# Reading an interface: a nanobody against a YezG family immunity protein

The target is a YezG family immunity protein from Eubacteriales; the sequence shown may be one domain of it. The binder is a nanobody, numbered sequentially along the chain.

Target: MMNDKIYQLIFDAVSDFLPEEWTDLIVYLEHGEEAYSYCFYVKTHGKYIKCFDLNIPEEKLLAAFARIEKKVSTERNKLDKCWSNMTMIIDGNGNMKTDFDYTDLSRGNYHYKKAWKKKYLV

Starting nanobody: QVQLVESGGGLVQSGDSLRLSCTASGRPFSDLRIGWYRQAPGKRRELVADITTEGTPNYADSVKGRFTISRDNTKDTVYLQMNSLKPEDTAVYYCNAFLRSEATHYWGKGTQVTVSS

Structure prediction before any mutation:
Amino acid sequence: MMNDKIYQLIFDAVSDFLPEEWTDLIVYLEHGEEAYSYCFYVKTHGKYIKCFDLNIPEEKLLAAFARIEKKVSTERNKLDKCWSNMTMIIDGNGNMKTDFDYTDLSRGNYHYKKAWKKKYLV
Amino acid sequence: QVQLVESGGGLVQSGDSLRLSCTASGRPFSDLRIGWYRQAPGKRRELVADITTEGTPNYADSVKGRFTISRDNTKDTVYLQMNSLKPEDTAVYYCNAFLRSEATHYWGKGTQVTVSS
């Protein structure tokens, strides 16, 4: 079980990038041996927009993700079973949920990401 | 699906220069933001320099004026020219590629740079 402070750190790292009006935030954190894949989606005006489509300078997004990755890797390495994906969901009322997935993504994540989008970006 | 191969590391003396190379394959090179990180024993990996897909460089303060990053899209290679090397530059240097379409960072295996006084 990861330290509860990690979830606040994740939200704090991305909160300045969110548009003024948003209803849902979905954070995607994937870890592999030689790669990691982080992004988030924000629901605004009824549709989800990927973080890289929010007109945020790329270096700012990458710096925020590096800060998250540094802390998340430390907490993940303490676990008996290492998840390959974590989904953090925050709704407009401030309720937060996390889902962990242990699917082996070392050989590719394309189909996993497609299924993930169908499941979470509703 | 991006493989990165570093070369050019070695043992040099303080004040010397080295040039590191990172060759990328597996995805179109022009889609990759590529950079160099370094890790000294007992320390965390830190950014040294990176270069955007458009060729805009970015440097850590500790290397500004001494290191130069460049890319050659005809050779699918990024270079780090390291001048005026100091013992504190001693580290394993890792190539990193960021692929925006997948939101994924890929790492090379690293090349050792050792600077003796």

The structures, and the changes in binding described here, come from calculation, not from experiment.

The modelled site combines three surfaces. A target helix offers the acids E58 and E59 beside the greasy L62. A nearby loop adds F52 and D53. Strand residues E30 and A35 to C39 present an edge for backbone pairing, with the lysines K50 and K113 close by. The nanobody meets this site mostly through CDR3, helped by R33 in CDR1. At each step, swaps were made in the best design so far, called the parent.

## CDR3 between the strand and the F52 loop

Step 1 was A103G, in CDR3, and the swap was predicted to be damaging. In the parent, A103 paired backbone to backbone with target Y38, made another backbone hydrogen bond to S37, and rested against F52. The glycine model was too uncertain to read its contacts. Glycine has no side chain to rest on F52, which may be part of the reason. A103 stayed.

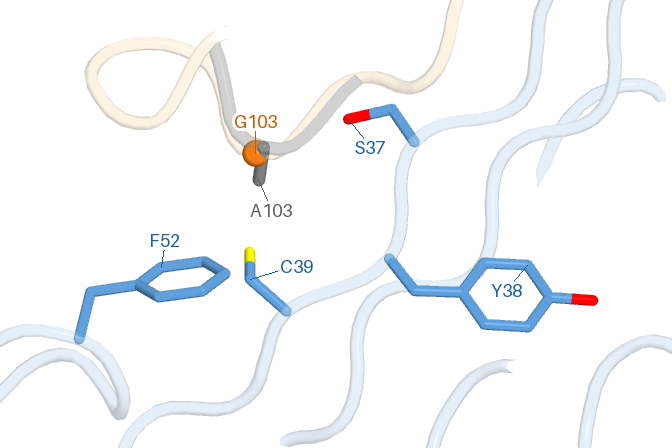
Close-up of A103G, with the old side chain in gray, the new one in orange, and target residues S37, Y38, C39 and F52 in blue. Here and below, any dashes link polar atoms that lie close in one sampled model; the description keeps to bonds found in a majority of the models.

Step 2 was R100Y, also in CDR3, and it was disfavored by the calculation. The parent's R100 formed a salt bridge with target E58, lay against F52, and hydrogen-bonded to the F52 backbone. No reliable placement emerged for the tyrosine. It carries no positive charge to pair with E58, a likely cost. R100 was kept.

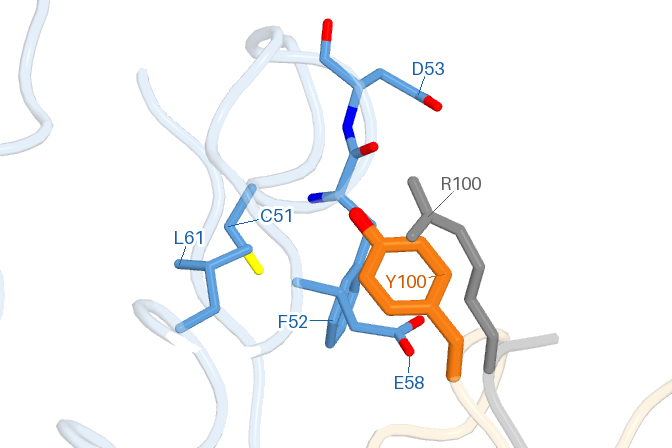
Close-up of R100Y, laid onto the earlier design's pose, with target residues C51, F52, D53, E58 and L61.

Step 3 returned to position 103 with A103D, which was predicted to be advantageous. The aspartate kept both backbone links, to S37 and Y38, and added a salt bridge with target K50, while the packing on F52 was no longer seen. The new pairing of opposite charges probably helped. Elsewhere, R33 now touched E59 and Y37 touched A66, while R44 lost its contact with K70. D103 was carried into the new parent.

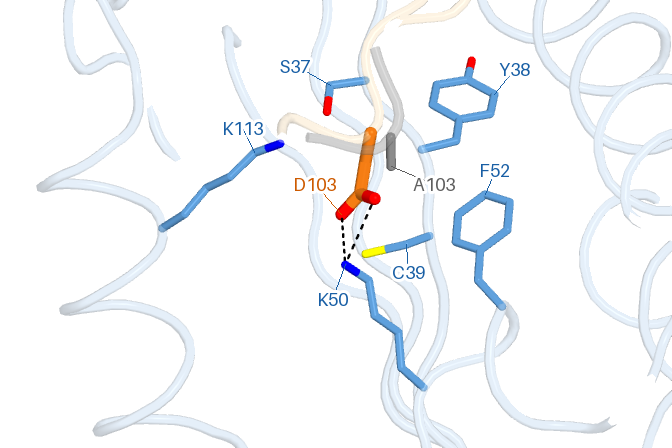
Close-up of A103D, with target residues S37, Y38, C39, K50, F52 and K113.

## The arginines facing the acidic helix

Step 4 was R33M, in CDR1, and it was computed to be highly unfavorable. In the parent, R33 bridged to both E58 and E59 on the target helix. The model gave no dependable position for the methionine. An uncharged side chain cannot form those salt bridges, which plausibly explains much of the loss. R33 stayed.

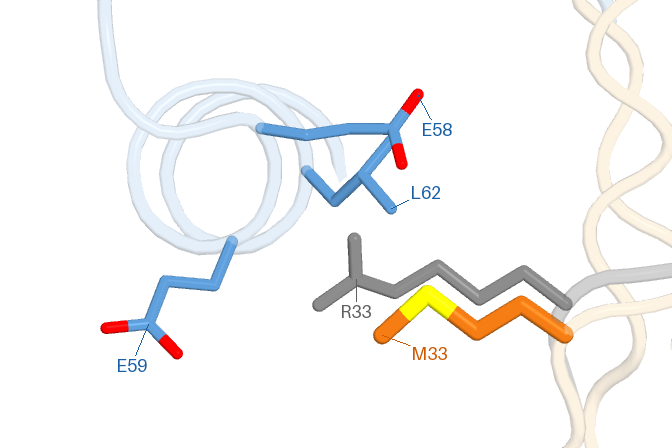
Close-up of R33M, with target residues E58, E59 and L62.

Step 5 was R100H, and it was expected to reduce affinity. The histidine kept only a hydrogen bond to E58, giving up the salt bridge and both contacts with F52. The changes spread: R33 lost its contacts with E59, and R45 lost a salt bridge with E69. Histidine is often uncharged near neutral pH, so it may be a weaker partner for an acid than arginine. The parent was unchanged.

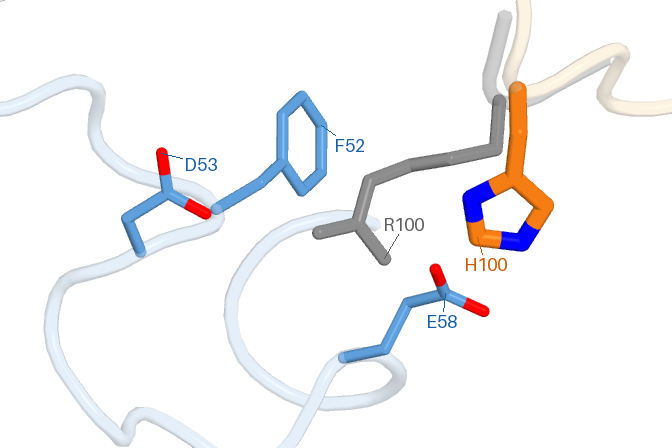
Close-up of R100H, with target residues F52, D53 and E58.

Step 6 was R100I, and it was predicted to destabilize the complex strongly. Isoleucine is greasy and uncharged, so it could not replace the arginine's salt bridge with E58 or its hydrogen bond to the F52 backbone. Its own pose was too uncertain to interpret. R100 remained.

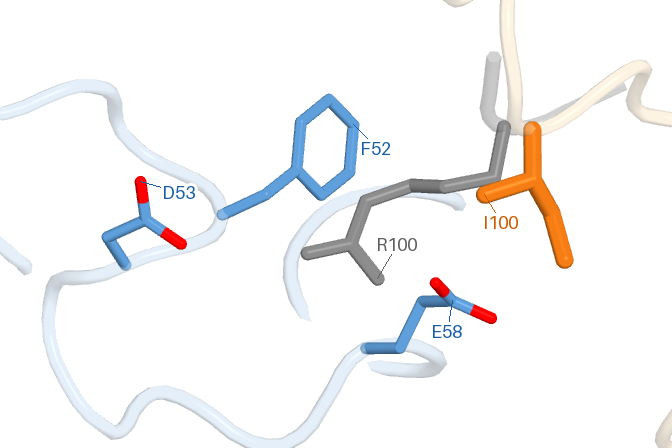
Close-up of R100I, laid onto the earlier design's pose, with target residues F52, D53 and E58.

## The center of CDR3

Step 7 joined F98W + D103M, a pair computed to be severely damaging. In the parent, F98 packed against F52, E58 and L62, while D103 held its salt bridge with K50 and its backbone links to the strand. Neither new side chain could be placed with confidence. Methionine cannot pair with a lysine's charge, but the two swaps were made together, so the loss cannot be divided between them. Both were dropped.

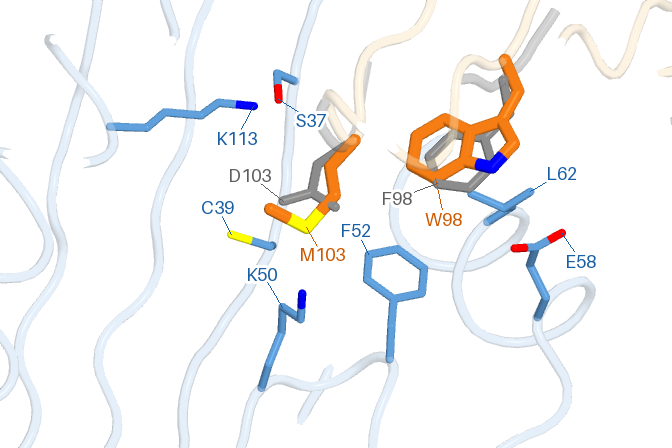
Close-up of F98W and D103M, with target residues S37, C39, K50, F52, E58, L62 and K113.

Step 8 was R100N, which the calculation strongly disfavored. Asparagine is polar but neutral, so the salt bridge with E58 was again unavailable, a probable source of the loss. The model did not settle on a credible arrangement for it. The parent kept R100.

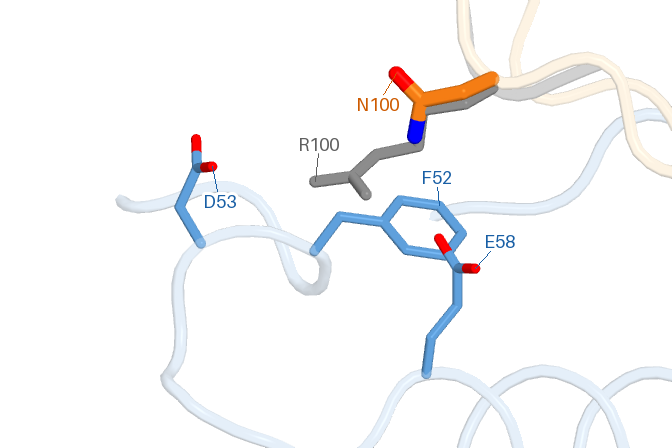
Close-up of R100N, with target residues F52, D53 and E58.

Step 9 was D103N, and it was predicted to be damaging. This was a narrow test of charge, since the two side chains are similar in size. Asparagine kept the backbone links to S37 and Y38 and gained packing on C39 and F52, but had only a hydrogen bond to K50 where aspartate had a salt bridge. The lost negative charge seems to have mattered more than the added packing. D103 stayed.

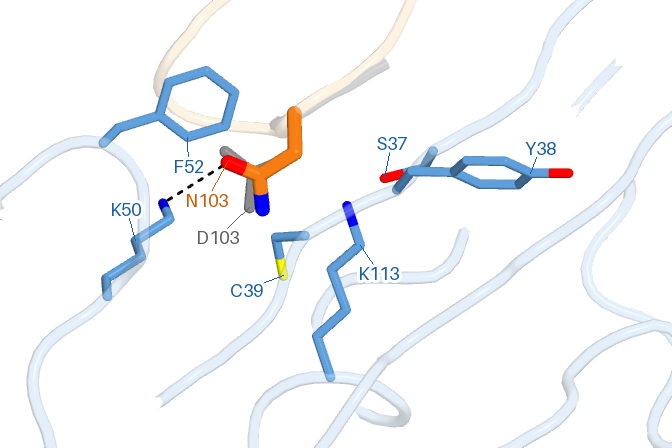
Close-up of D103N, with target residues S37, Y38, C39, K50, F52 and K113.

Step 10 was F98L, and it was expected to reduce affinity greatly. The parent's phenylalanine filled the space among F52, E58 and L62, whereas the leucine had no trustworthy pose. Leucine is also greasy, so greasiness alone does not seem to be enough; the flat aromatic ring may be what suits this spot. F98 was retained.

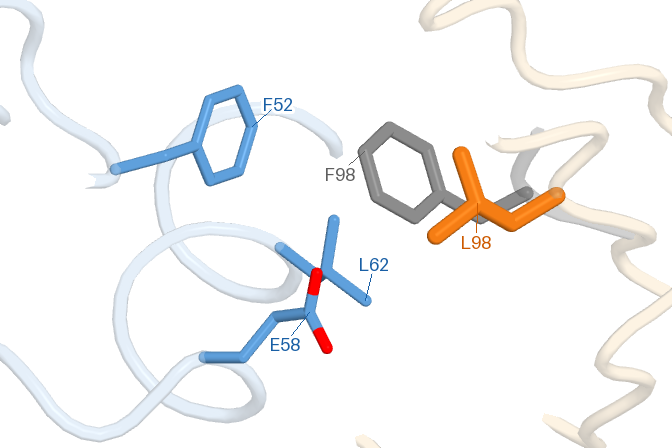
Close-up of F98L, with target residues F52, E58 and L62.

## CDR3 along the strand edge

Step 11 was H105V, and it was predicted to stabilize the complex by a large margin. H105 had paired with the backbone of target Y36 and packed on Y36 and L62. Valine kept the pairing and the contact with Y36 but lost the one with L62, while D103 gained packing on F52. The contact list alone does not account for so large a gain; a small, nonpolar side chain may simply be more at ease beside Y36. V105 joined the parent.

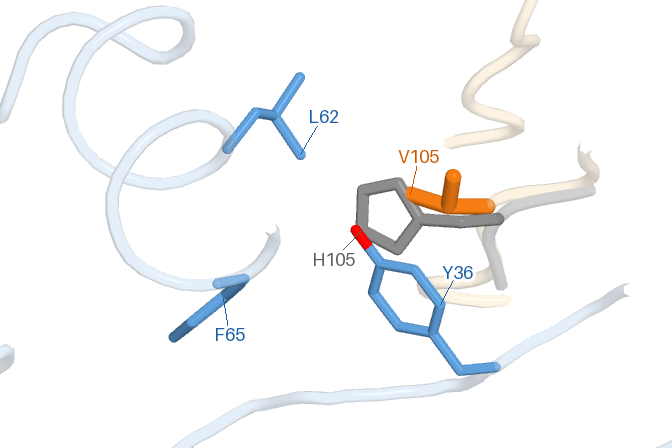
Close-up of H105V, with target residues Y36, L62 and F65.

Step 12 combined R33V + V105M, and the calculation found the pair strongly unfavorable. M105 preserved the backbone pairing and packing at Y36 and even reached L62. V33, however, made only a slight contact with E58, and the salt bridges with E58 and E59 were gone. R100 also lost a salt bridge with D53, and R44 came near the like-charged K70. The missing charge at position 33 is a plausible cause, in line with R33M, but this step cannot clear V105M of blame. Neither swap was kept.

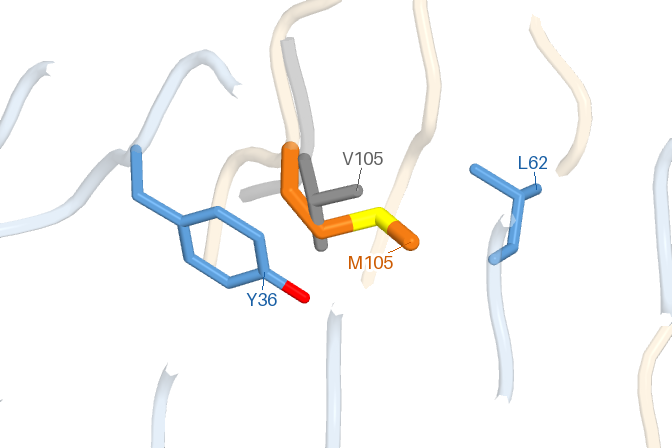
Close-up of V105M, with target residues Y36 and L62.

Step 13 combined T104R + Y106W, and the pair was predicted to be advantageous. T104 had hydrogen-bonded to S37; R104 instead formed a salt bridge with E30 and packed on A35. W106 packed on A35, as Y106 had. Nearby, N58 touched E59, and W107 gained contact with A66 but lost its backbone bond with E34. The new charge pair with E30 is an attractive explanation, yet neither swap was tested alone. Both were carried forward.

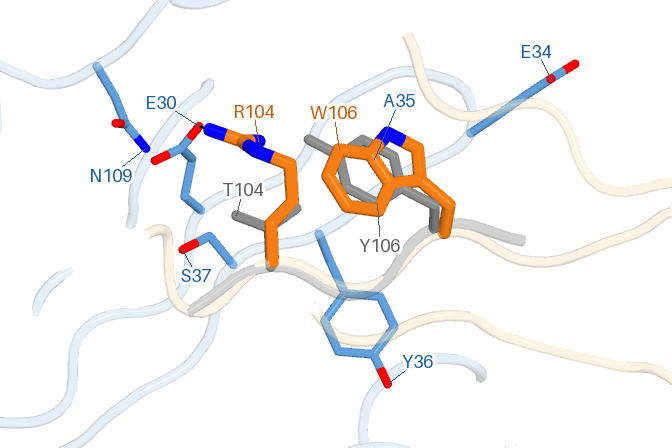
Close-up of T104R and Y106W, with target residues E30, E34, A35, Y36, S37 and N109.

Step 14 was D103E, which was predicted to be tolerated, with essentially no change. By now D103 bridged to both K50 and K113, and glutamate did the same. It lost the backbone pairing with Y38, and R100 lost its links to D53 and the F52 backbone. E102 also lost its backbone bond to S37. Keeping the negative charge may have offset these losses. The parent kept D103.

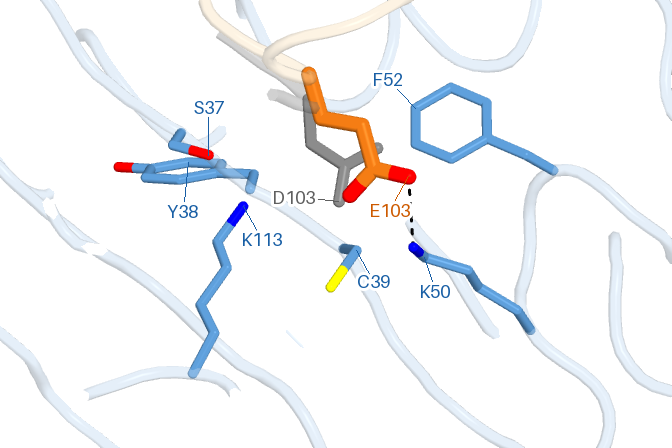
Close-up of D103E, with target residues S37, Y38, C39, K50, F52 and K113.

## CDR2 at the rim, and CDR3 beside Y36

Step 15 was N58T, in CDR2, and it was computed to be neutral. Binder residue 58 rested on target E59 before and after the swap, which fits the result. R100 lost its hydrogen bond to the F52 backbone, with no clear net effect. N58 stayed.

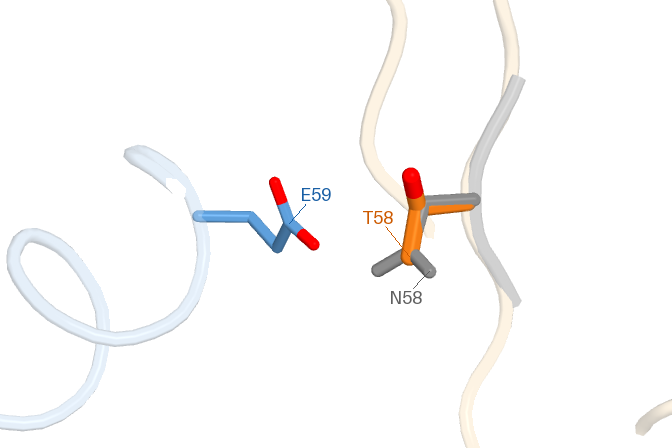
Close-up of N58T, with target residue E59.

Step 16 was V105L, and it was disfavored by the calculation. Leucine kept the same pairing and packing at Y36, and W107 regained its backbone bond with E34, but R104 lost its contact with A35. These contacts do not clearly explain the result; leucine's extra bulk may fit less well. V105 stayed.

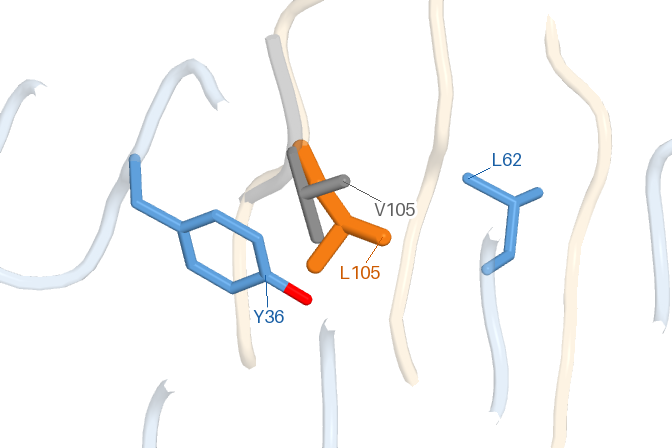
Close-up of V105L, with target residues Y36 and L62.

## The complete interface

The best design was therefore the parent set at step 13. It carries A103D, H105V, T104R and Y106W, and was predicted to bind far better than the starting nanobody. Whether it binds in reality is unknown.

Final nanobody: QVQLVESGGGLVQSGDSLRLSCTASGRPFSDLRIGWYRQAPGKRRELVADITTEGTPNYADSVKGRFTISRDNTKDTVYLQMNSLKPEDTAVYYCNAFLRSEDRVWWGKGTQVTVSS

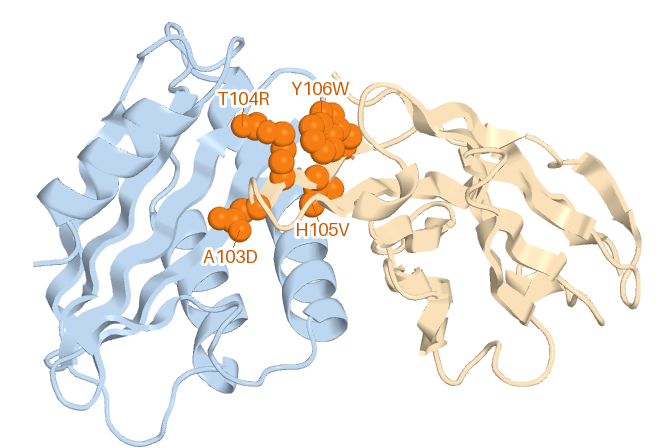
The whole final complex, with the target in pale blue, the binder in pale orange, and the side chains that differ from the start as orange spheres.

## What this target wants from a binder

The predictions favor arginine at binder positions 33 and 100, facing the target's acids E58, E59 and D53. Every replacement tried at 100 was unfavorable, whether aromatic, greasy or polar. At 33, methionine was damaging alone, and valine failed alongside another swap.

At position 98 they favor phenylalanine against F52 and L62. Leucine was a poor substitute; tryptophan was tried only with D103M, so its own effect is unknown.

At position 103 they favor an acid near K50 and K113. Aspartate and glutamate scored alike, while neutral asparagine was worse than aspartate.

At position 105, beside Y36, they favor compact valine over histidine or leucine. R104 near E30 and W106 on A35 are favored as a pair, with their separate shares unresolved. Position 58 appears to accept either asparagine or threonine.

What the predictions advise against is removing charge opposite the target's acids or lysines, or judging a swap only by its number of contacts.